The surface this binder covers is a shallow groove between helices of the target. Its floor is mostly small or greasy side chains, its rim carries acidic and basic ones, and a short loop beside it exposes backbone that can be hydrogen-bonded. The target is a MarR family transcriptional regulator from Halomonas, one of a large family of bacterial proteins that bind DNA. Every structure and every gain, loss or tie described here was computed, not measured.

Target sequence: MQVIGIPSGSEVKHSAYIDHIRSGACRRQQEAALAVLALSAQPLTRHEIAELAGMALSGACGRVAELLDLDYVEVAGTVKPAGVRSPRSTLQLTDKGRTEAARILEELAA

Starting binder sequence: MSREELIRRIREELSPEQARSILHFLAVALDGSGGNLPPPNEGQTVDDFFENMRALLRLIRELNQ

Folding the sequences together gives this model.
Amino acid sequence: MQVIGIPSGSEVKHSAYIDHIRSGACRRQQEAALAVLALSAQPLTRHEIAELAGMALSGACGRVAELLDLDYVEVAGTVKPAGVRSPRSTLQLTDKGRTEAARILEELAA
Amino acid sequence: MSREELIRRIREELSPEQARSILHFLAVALDGSGGNLPPPNEGQTVDDFFENMRALLRLIRELNQ
Repeated sequence: MQVIGIPSGSEVKHSAYIDHIRSGACRRQQEAALAVLALSAQPLTRHEIAELAGMALSGACGRVAELLDLDYVEVAGTVKPAGVRSPRSTLQLTDKGRTEAARILEELAA
Repeated sequence: MSREELIRRIREELSPEQARSILHFLAVALDGSGGNLPPPNEGQTVDDFFENMRALLRLIRELNQ
């Protein structure tokens, strides 16, 4: 029996469509972000992840938010690149994230 | 493994577009100097990233043998 308080019909419809679009492309982008971080010798900003992995900055921000929530990624520190007004967070893999990234890299090197 | 030999093989064995992207990756991800390099080719995709990393990992494996 489902929980009482089912979302509105509009929210349910858009959520299902969004989930369908995101399930394939978002997973591939999540995997790319994890691989970028695993192959890097230092923590990276969201801008660097986007650039290296071949995704728009907005996509990288969304993927990083998801990976932070899943505890695959964590904030390592901040940097202030030349010409940038505000410090940018740098990101690194957690132990959980490193295990998942290792699986991804093993498949890539196979 | 010789870094000079890896860079040489990247430039010689891969397409110019792929070599540019991989060398940019190495500069950013390994050296922390990507802010001083031009960005990779416009229109790079996640699929391109995985193809590039597959090629890079293959070259590293070959050089470590």

The binder was a 65-residue bundle of three helices, and its second and third helices made most of the contact. On helix 2, binder Phe25 sat against target Leu39 and Leu52, while the backbones of Val28 and Ala29 bonded to the target loop around Ser40 to Gln42. On helix 3, Phe49 and Phe50 filled the greasy floor, Asp47 paired with target Arg28, and Leu57 and Arg61 reached the target's last helix. Each step below was compared with the reference, meaning the best design up to that point.

The first step tried A29Q + F49Y. Binder Ala29 lay against target Ser40 and used its backbone to bond with Ser40, Ala41 and Gln42; binder Phe49 nestled among target Ala32, Ala35, Val36 and Ala53. Owing to A29Q + F49Y, the complex was predicted to weaken greatly, so the reference stayed. The model could not place either new side chain reliably. A likely reason is that both edits brought polar groups to tightly packed spots, though the two effects cannot be separated.

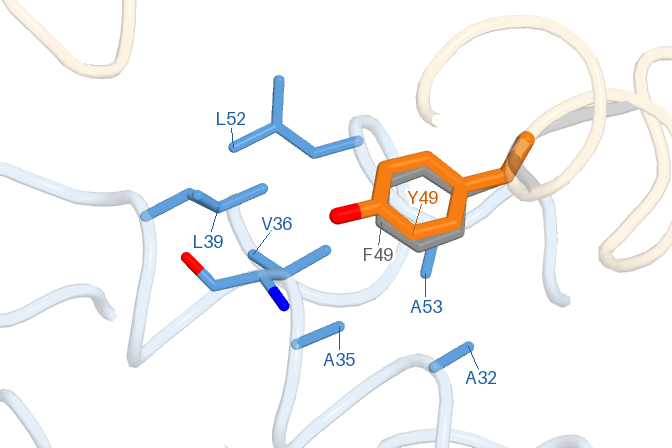
F49Y in the binder, old side chain gray and new one orange, with target residues Ala32, Ala35, Val36, Leu39, Leu52 and Ala53 in blue. The close-ups each come from a single predicted structure, whose polar contacts are dashed; the text goes by what most predictions agree on, which may be fewer bonds.

The next step paired A29I + L57A. Ala29 had the loop contacts just described, and binder Leu57 rested on target Leu108 and Ala109. The A29I + L57A variant looked, by prediction, like a far worse binder than the reference, which was kept. Ile29 gained target Leu39 but kept only the backbone bond to Ala41, and Ala57 reached only Ala109. Nearby, His24 lost its packing against Glu51, and Val28 lost its backbone bond to Gln42. The extra bulk at 29 may have disturbed the loop contacts.

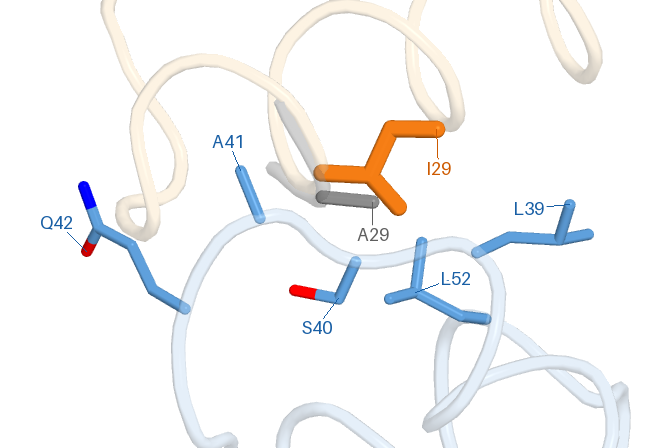
A29I in the binder, beside target Leu39, Ser40, Ala41, Gln42 and Leu52.

Then came A29N + V46E + R61W. Ala29 was as before; binder Val46 covered target Arg28, Gln29, Ala32 and Met55 and shared a backbone bond with Gly54; the side chain of Arg61 bonded to the backbone of Ala109. Introducing A29N + V46E + R61W into the binder was predicted to decrease its affinity for the target by a large margin, and the reference stood. None of the three new residues had a trustworthy position. Swapping greasy Val46 for a charged Glu may have contributed, but nothing isolates it.

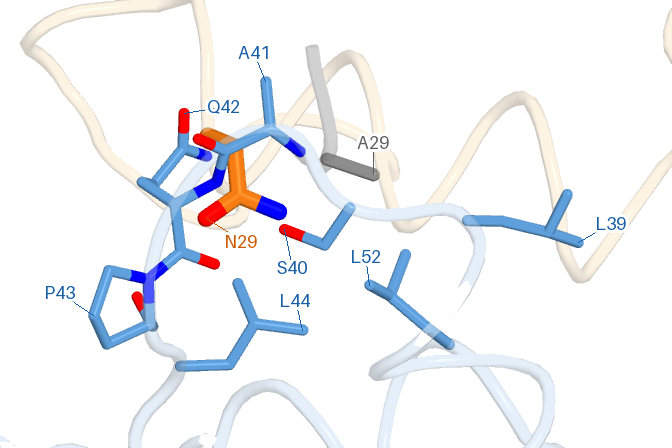
A29N laid onto the earlier design's pose, with target Leu39, Ser40, Ala41, Gln42, Pro43, Leu44 and Leu52.

P39A + D47P + F50W followed. Binder Pro39 only grazed target Glu51, Asp47 held its salt bridge to Arg28, and Phe50 lay against Arg28, Glu31, Ala32 and Leu108. For the P39A + D47P + F50W variant, we'd expect binding to be weaker than the reference's, so it was not adopted. Trp50 kept its neighbors and added Ala35 and Ile104, but residues 39 and 47 no longer met the target steadily, and Val46 lost Arg28, Ala32 and Met55. Proline has no charge to pair with Arg28, which may have outweighed the tryptophan's wider reach.

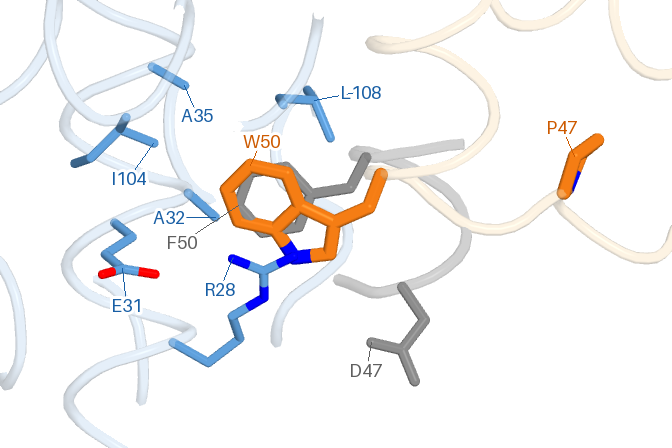
F50W and D47P in the binder, with target Arg28, Glu31, Ala32, Ala35, Ile104 and Leu108.

The step after that was L23I + N36D + Q44Y. Binder Leu23 and Asn36 had no lasting contact with the target, and Gln44 just brushed Gly54. The L23I + N36D + Q44Y mutation was predicted to boost affinity for the target, and this variant became the new reference. Tyr44 now lay firmly against Gly54, while Ile23 and Asp36 still touched nothing; Arg54 lost its bond to the backbone of Leu108. The broader aromatic surface of Tyr44 is a plausible source of the gain, though the edits were not tested apart.

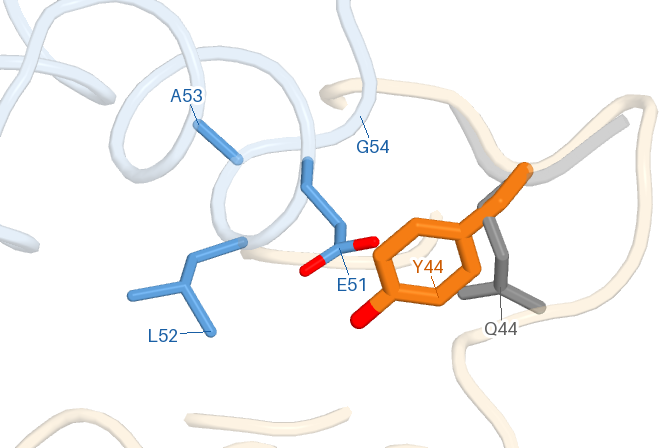
Q44Y in the binder, near target Glu51, Leu52, Ala53 and Gly54.

On that reference, A29L + L30Y + F50M was tried. Ala29 still bonded to the loop through its backbone, Leu30 skimmed target Leu39, Ala41 and Gln42, and Phe50 kept its four neighbors. Owing to A29L + L30Y + F50M, the complex was expected to weaken greatly, and the reference was unchanged. Leu29 spread over Leu39, Ser40, Leu44 and Leu52 but lost every backbone bond to the loop. Tyr30 settled on Ala41, and Met50 matched Phe50's contacts. Arg54, Leu57 and Arg58 even gained contacts, so the trouble may lie in the bulk at 29.

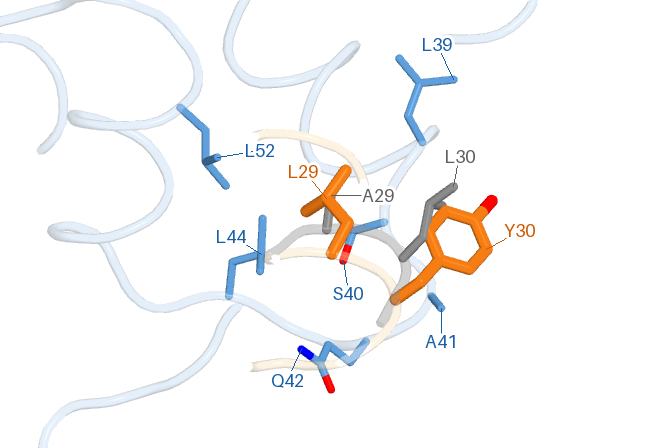
A29L and L30Y in the binder, with target Leu39, Ser40, Ala41, Gln42, Leu44 and Leu52.

P40S + Y44Q came next, returning position 44 to its original residue. Binder Pro40 grazed target Glu51, and Tyr44 covered Gly54. The P40S + Y44Q variant looked, in the computation, like a worse binder than the reference, so neither edit was kept. Ser40 grazed Glu51 just as proline had. Gln44 still covered Gly54 and its side chain bonded to the backbone of Leu52, yet that may not have repaid the loss of the aromatic ring.

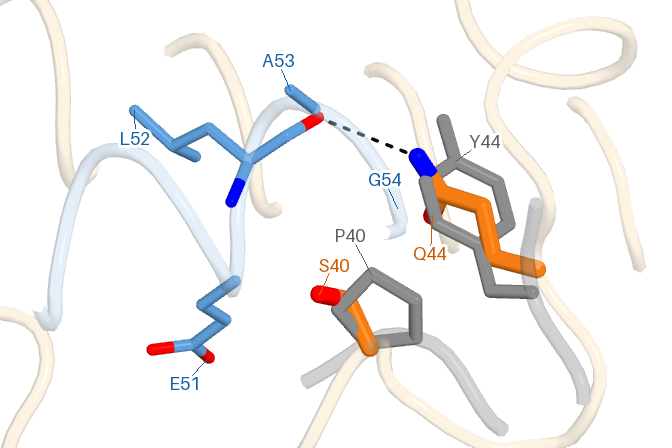
Y44Q and P40S in the binder, with target Glu51, Leu52, Ala53 and Gly54.

H24Y + L30Q turned to helix 2. Binder His24 both bonded to and lay against target Glu51, and Leu30 merely skimmed the loop. Introducing H24Y + L30Q into the binder was predicted to increase its affinity for the target, and both edits were carried forward. Tyr24 kept the bond to Glu51 and also covered Leu52; the side chain of Gln30 bonded to the backbone of Leu39; Phe25 gained contact with Val36. Tyrosine suits a spot where an acid sits beside a greasy residue, which may explain part of the gain.

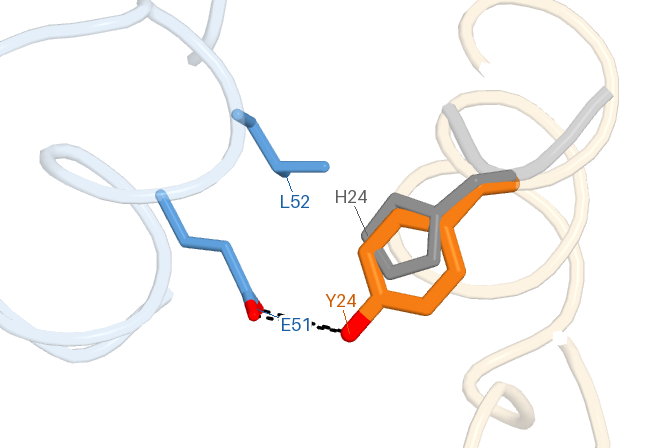
H24Y in the binder, facing target Glu51 and Leu52.

With Tyr24 in the reference, Y24R + Y44M + R61L was tested. Tyr24 touched Glu51 and Leu52, Tyr44 covered Gly54, and the side chain of Arg61 bonded to the backbone of Ala109. For the Y24R + Y44M + R61L variant, we'd expect binding to be far weaker than the reference's, which remained in place. Arg24 formed a salt bridge with Glu51 but no longer covered Leu52, Met44 only skimmed Leu52 and Gly54, and Leu61 touched nothing steadily. The new charge pair apparently did not offset the combined losses.

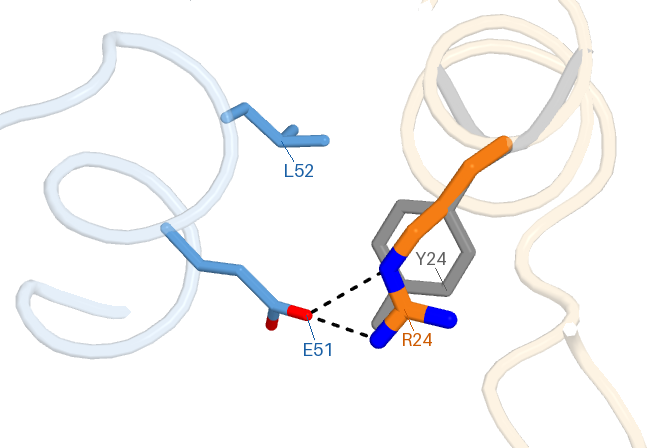
Y24R in the binder, facing target Glu51 and Leu52.

A29G + V46I + F50M then altered three contact positions. Ala29 bonded to the loop, Val46 covered Arg28, Ala32 and Met55 and bonded to Gly54, and Phe50 lay on Arg28, Glu31, Ala32 and Leu108. The A29G + V46I + F50M mutation was predicted to spare affinity for the target, and with no clear change the reference was retained. Gly29 still bonded to Ser40, Ala41 and Gln42; Ile46 added Gln29; Met50 lost Leu108. Gln30 gave up its bond to Leu39. Small gains and losses may have balanced.

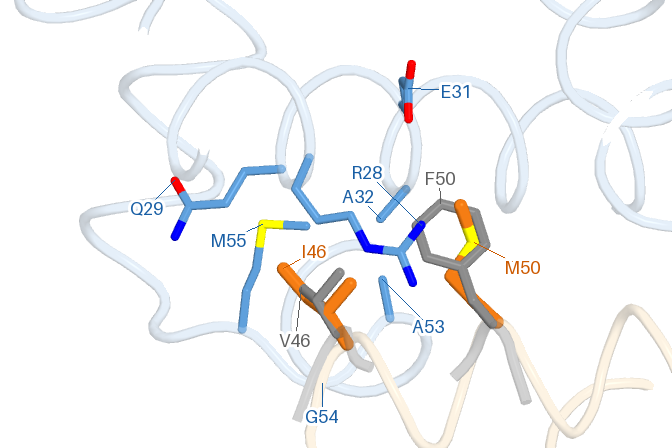
V46I and F50M in the binder, with target Arg28, Gln29, Glu31, Ala32, Ala53, Gly54 and Met55.

F25Y + Y44W + V46I was next. Phe25 sat among target Val36, Leu39 and Leu52, Tyr44 covered Gly54, and Val46 had the contacts just given. Owing to F25Y + Y44W + V46I, the complex was predicted to weaken greatly, and the reference held. Tyr25 kept only Leu52. Trp44 still covered Gly54 and bonded to the backbone of Leu52, while Ile46 traded Met55 for Gln29. Tyrosine's polar hydroxyl may fit poorly among the greasy residues around position 25.

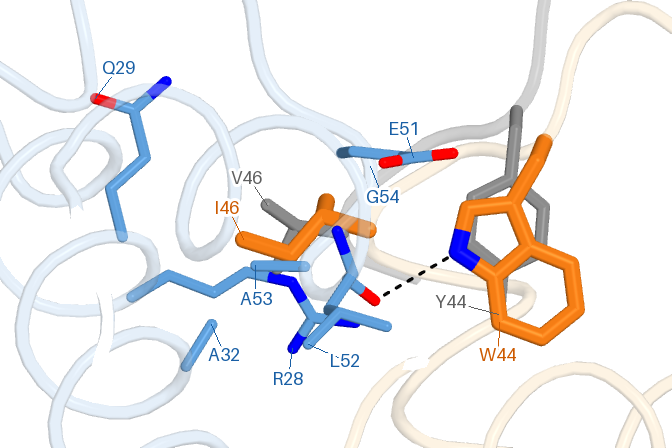
V46I and Y44W in the binder, with target Arg28, Gln29, Ala32, Glu51, Leu52, Ala53 and Gly54.

V28A + F50A trimmed two side chains. Val28 covered target Leu52 and bonded to Gln42 through its backbone; Phe50 had its usual four neighbors. The V28A + F50A variant looked, by prediction, like a far worse binder than the reference, so it was dropped. Ala28 hardly met Leu52 and lost the bond to Gln42, and Ala50 met nothing steadily. Alanine is probably too small to fill the space that phenylalanine had occupied.

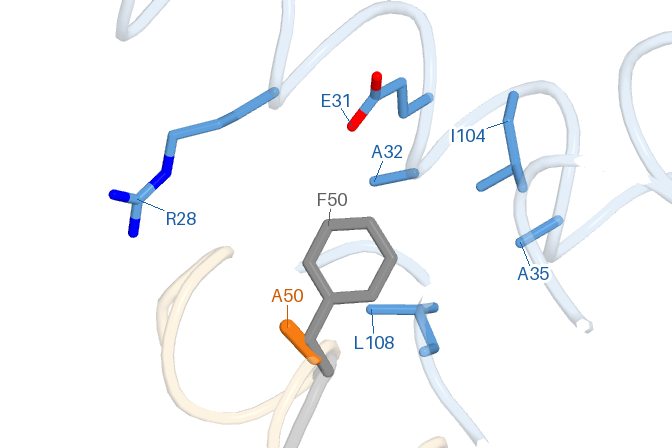
F50A in the binder, with target Arg28, Glu31, Ala32, Ala35, Ile104 and Leu108.

V46H + F49I + F50V changed three neighbors on helix 3. Val46 touched Arg28, Ala32, Met55 and Gly54, Phe49 lay among Ala32, Ala35, Val36 and Ala53, and Phe50 was as before. Introducing V46H + F49I + F50V into the binder was predicted to decrease its affinity for the target greatly, leaving the reference as it was. The model gave no dependable placement for the new side chains. Losing two aromatic rings at once may have left the groove poorly filled.

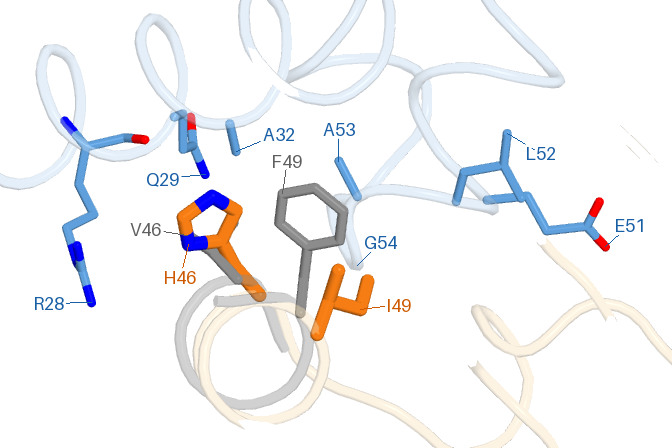
V46H and F49I laid onto the earlier design's pose, with target Arg28, Gln29, Ala32, Glu51, Leu52, Ala53 and Gly54.

I7V + S21N + L59I lay away from the interface: none of the three original binder residues steadily touched the target. For the I7V + S21N + L59I variant, we'd expect binding to be stronger than the reference's, and it became the new reference. The replacements did not touch the target either, so the contacts do not explain the gain.

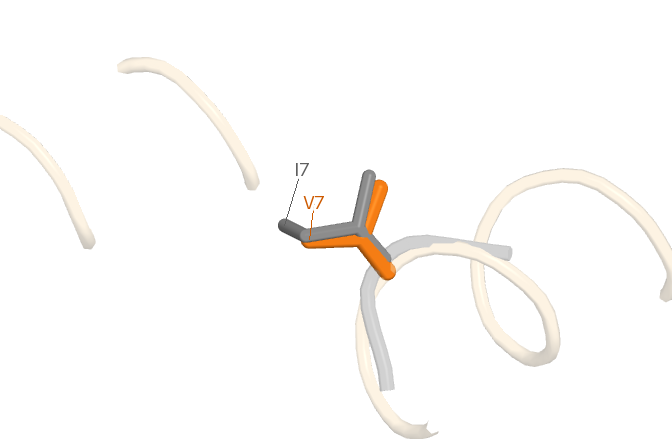
I7V in the binder, with no target residue close enough to be drawn.

F25Q + G32S + M53A followed. Phe25 filled its greasy site, Gly32 grazed target Gln42, and Met53 rested on Leu39. The F25Q + G32S + M53A mutation was predicted to compromise affinity for the target severely, and the reference stayed. Gln25 kept only Leu52, Ser32 grazed Gln42 and Glu48, and Ala53 merely brushed Leu39 and Leu108. A polar side chain at 25 and a shorter one at 53 may both have cost greasy contact.

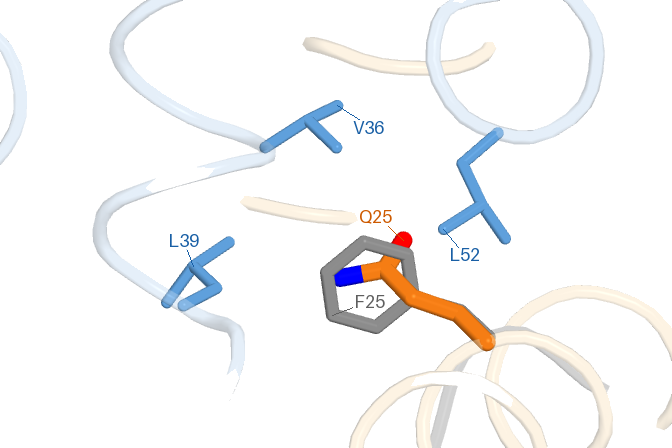
F25Q in the binder, with target Val36, Leu39 and Leu52.

V46I + F49Q + L57Y came after. Val46 covered Arg28 and Ala32 and bonded to Gly54, Phe49 held its four greasy neighbors, and Leu57 lay on Ala109. Owing to V46I + F49Q + L57Y, the complex was predicted to weaken, and the reference was kept. Tyr57 gained Leu105 and Glu106, including a hydrogen bond to the latter, but Ile46 lost its backbone bond to Gly54 and Gln49 touched only Leu52 and Ala53. Polar glutamine probably suits that greasy pocket badly.

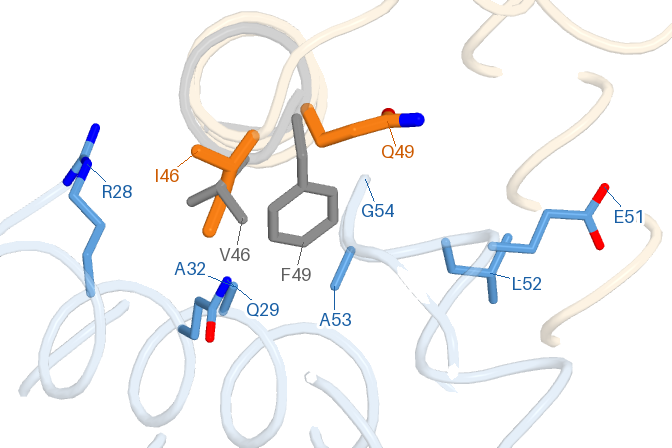
V46I and F49Q in the binder, with target Arg28, Gln29, Ala32, Glu51, Leu52, Ala53 and Gly54.

A29G + Y44M revisited two positions. Ala29 lay against Ser40 and bonded to the loop; Tyr44 covered Gly54. The A29G + Y44M variant looked, in the computation, like a worse binder than the reference, so it was set aside. Gly29 kept all the backbone bonds but lost its packing against Ser40, and Met44 only skimmed Leu52, Ala53 and Gly54. The missing aromatic ring at 44 may matter here, though the pair was not split.

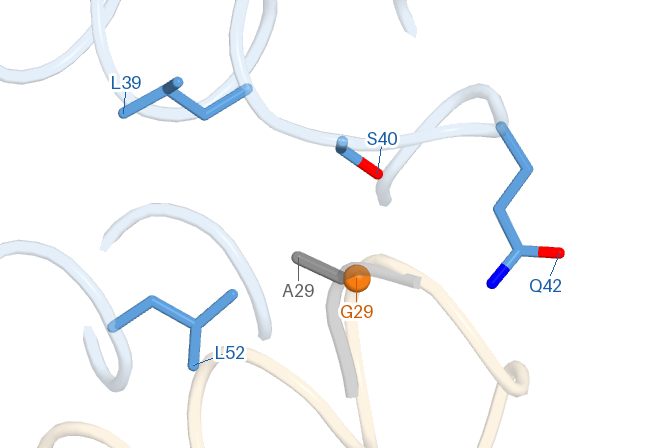
A29G in the binder, with target Leu39, Ser40, Gln42 and Leu52.

Y24L + F49M replaced two aromatic residues. Tyr24 bonded to Glu51 and covered Leu52; Phe49 lay among Ala32, Ala35, Val36 and Ala53. Introducing Y24L + F49M into the binder was predicted to decrease its affinity for the target, and the reference did not change. Leu24 only brushed Leu52, and Met49 lost Ala35 while keeping the other three. Leucine cannot hydrogen-bond to Glu51 through its side chain, a likely part of the cost.

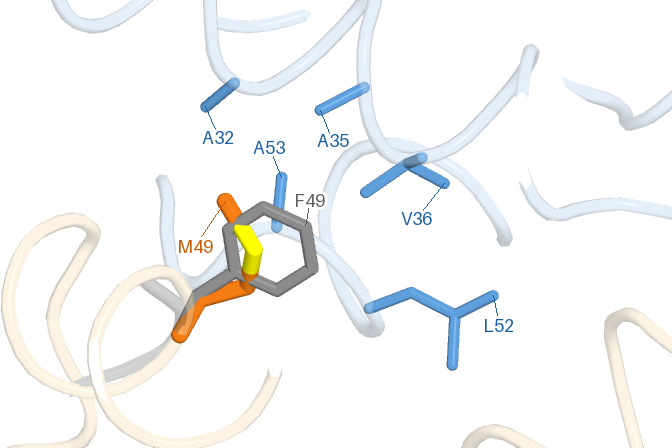
F49M in the binder, with target Ala32, Ala35, Val36, Leu52 and Ala53.

Y24R + F25I + D47S was tried as well. Tyr24 and Phe25 had their contacts on helix 2, and Asp47 paired with target Arg28. For the Y24R + F25I + D47S variant, we'd expect binding to be far weaker than the reference's, so it was rejected. Arg24 again formed a salt bridge with Glu51, but Ile25 only brushed Leu52 and Ser47 had no steady contact. Uncharged serine cannot replace the salt bridge to Arg28, which may be one of several losses.

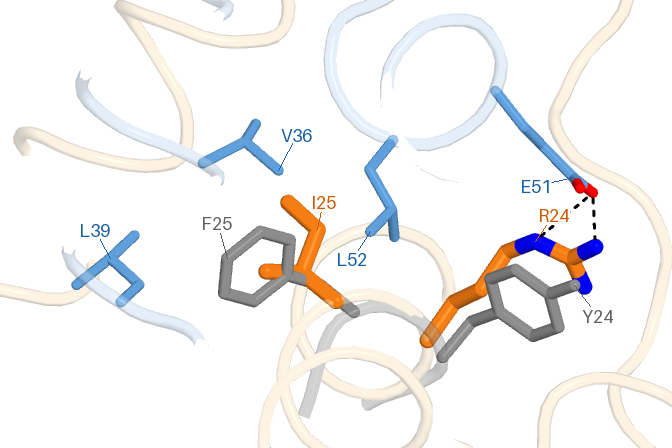
Y24R and F25I in the binder, with target Val36, Leu39, Glu51 and Leu52.

No later variant displaced that reference, so the best design was the start plus L23I, N36D, Q44Y, H24Y, L30Q, I7V, S21N and L59I. It was predicted to bind far better than the starting design.

Best binder sequence: MSREELVRRIREELSPEQARNIIYFLAVAQDGSGGDLPPPNEGYTVDDFFENMRALLRIIRELNQ

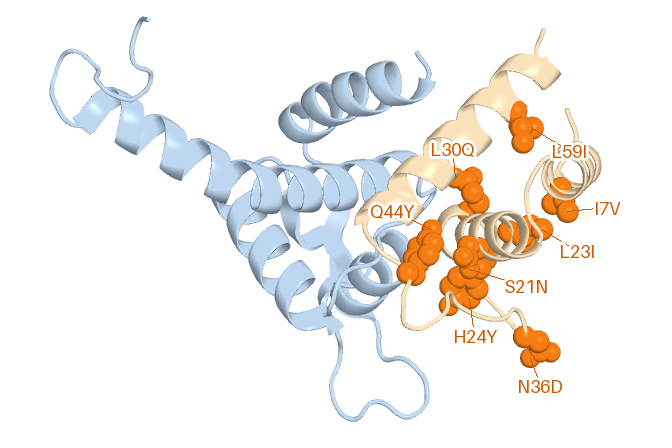
The whole final complex, target pale blue and binder pale orange, with the side chains that differ from the start as orange spheres.

What this target wants, as far as the predictions favor anything, is an aromatic, greasy core framed by a few well-placed polar contacts. Every step changed at least two residues, so these lessons concern patterns, not proven single effects.

At binder positions 25 and 49, the predictions favor phenylalanine. Tyrosine, glutamine and isoleucine at 25, and tyrosine, isoleucine, glutamine and methionine at 49, all appeared only in weaker variants. Position 50 also favors a large greasy side chain: methionine appeared in one variant that tied, but alanine and valine only in much weaker ones. Val46 is best kept greasy. Isoleucine was tolerated once, while glutamate and histidine came with large losses.

Position 29 wants to stay small, so that the backbone can reach the target loop at Ser40 to Gln42. Alanine was favored and glycine tied once, but glutamine, isoleucine, asparagine and leucine all accompanied large losses. At 24, tyrosine can both bond to target Glu51 and cover Leu52; arginine's salt bridge to Glu51 never came with a gain. Tyrosine at 44 is favored over glutamine, methionine and tryptophan for covering Gly54, and glutamine at 30 can bond to the backbone of Leu39.

Asp47 is worth keeping as the partner of target Arg28, and Arg61 as a link to the backbone of Ala109, though both were lost only alongside other changes. Avoid polar or charged groups on the greasy floor, bulk at 29, and trading broad contact for a lone hydrogen bond or salt bridge. Positions away from the interface still deserve attention, since one predicted gain came entirely from them, for reasons the contacts leave open.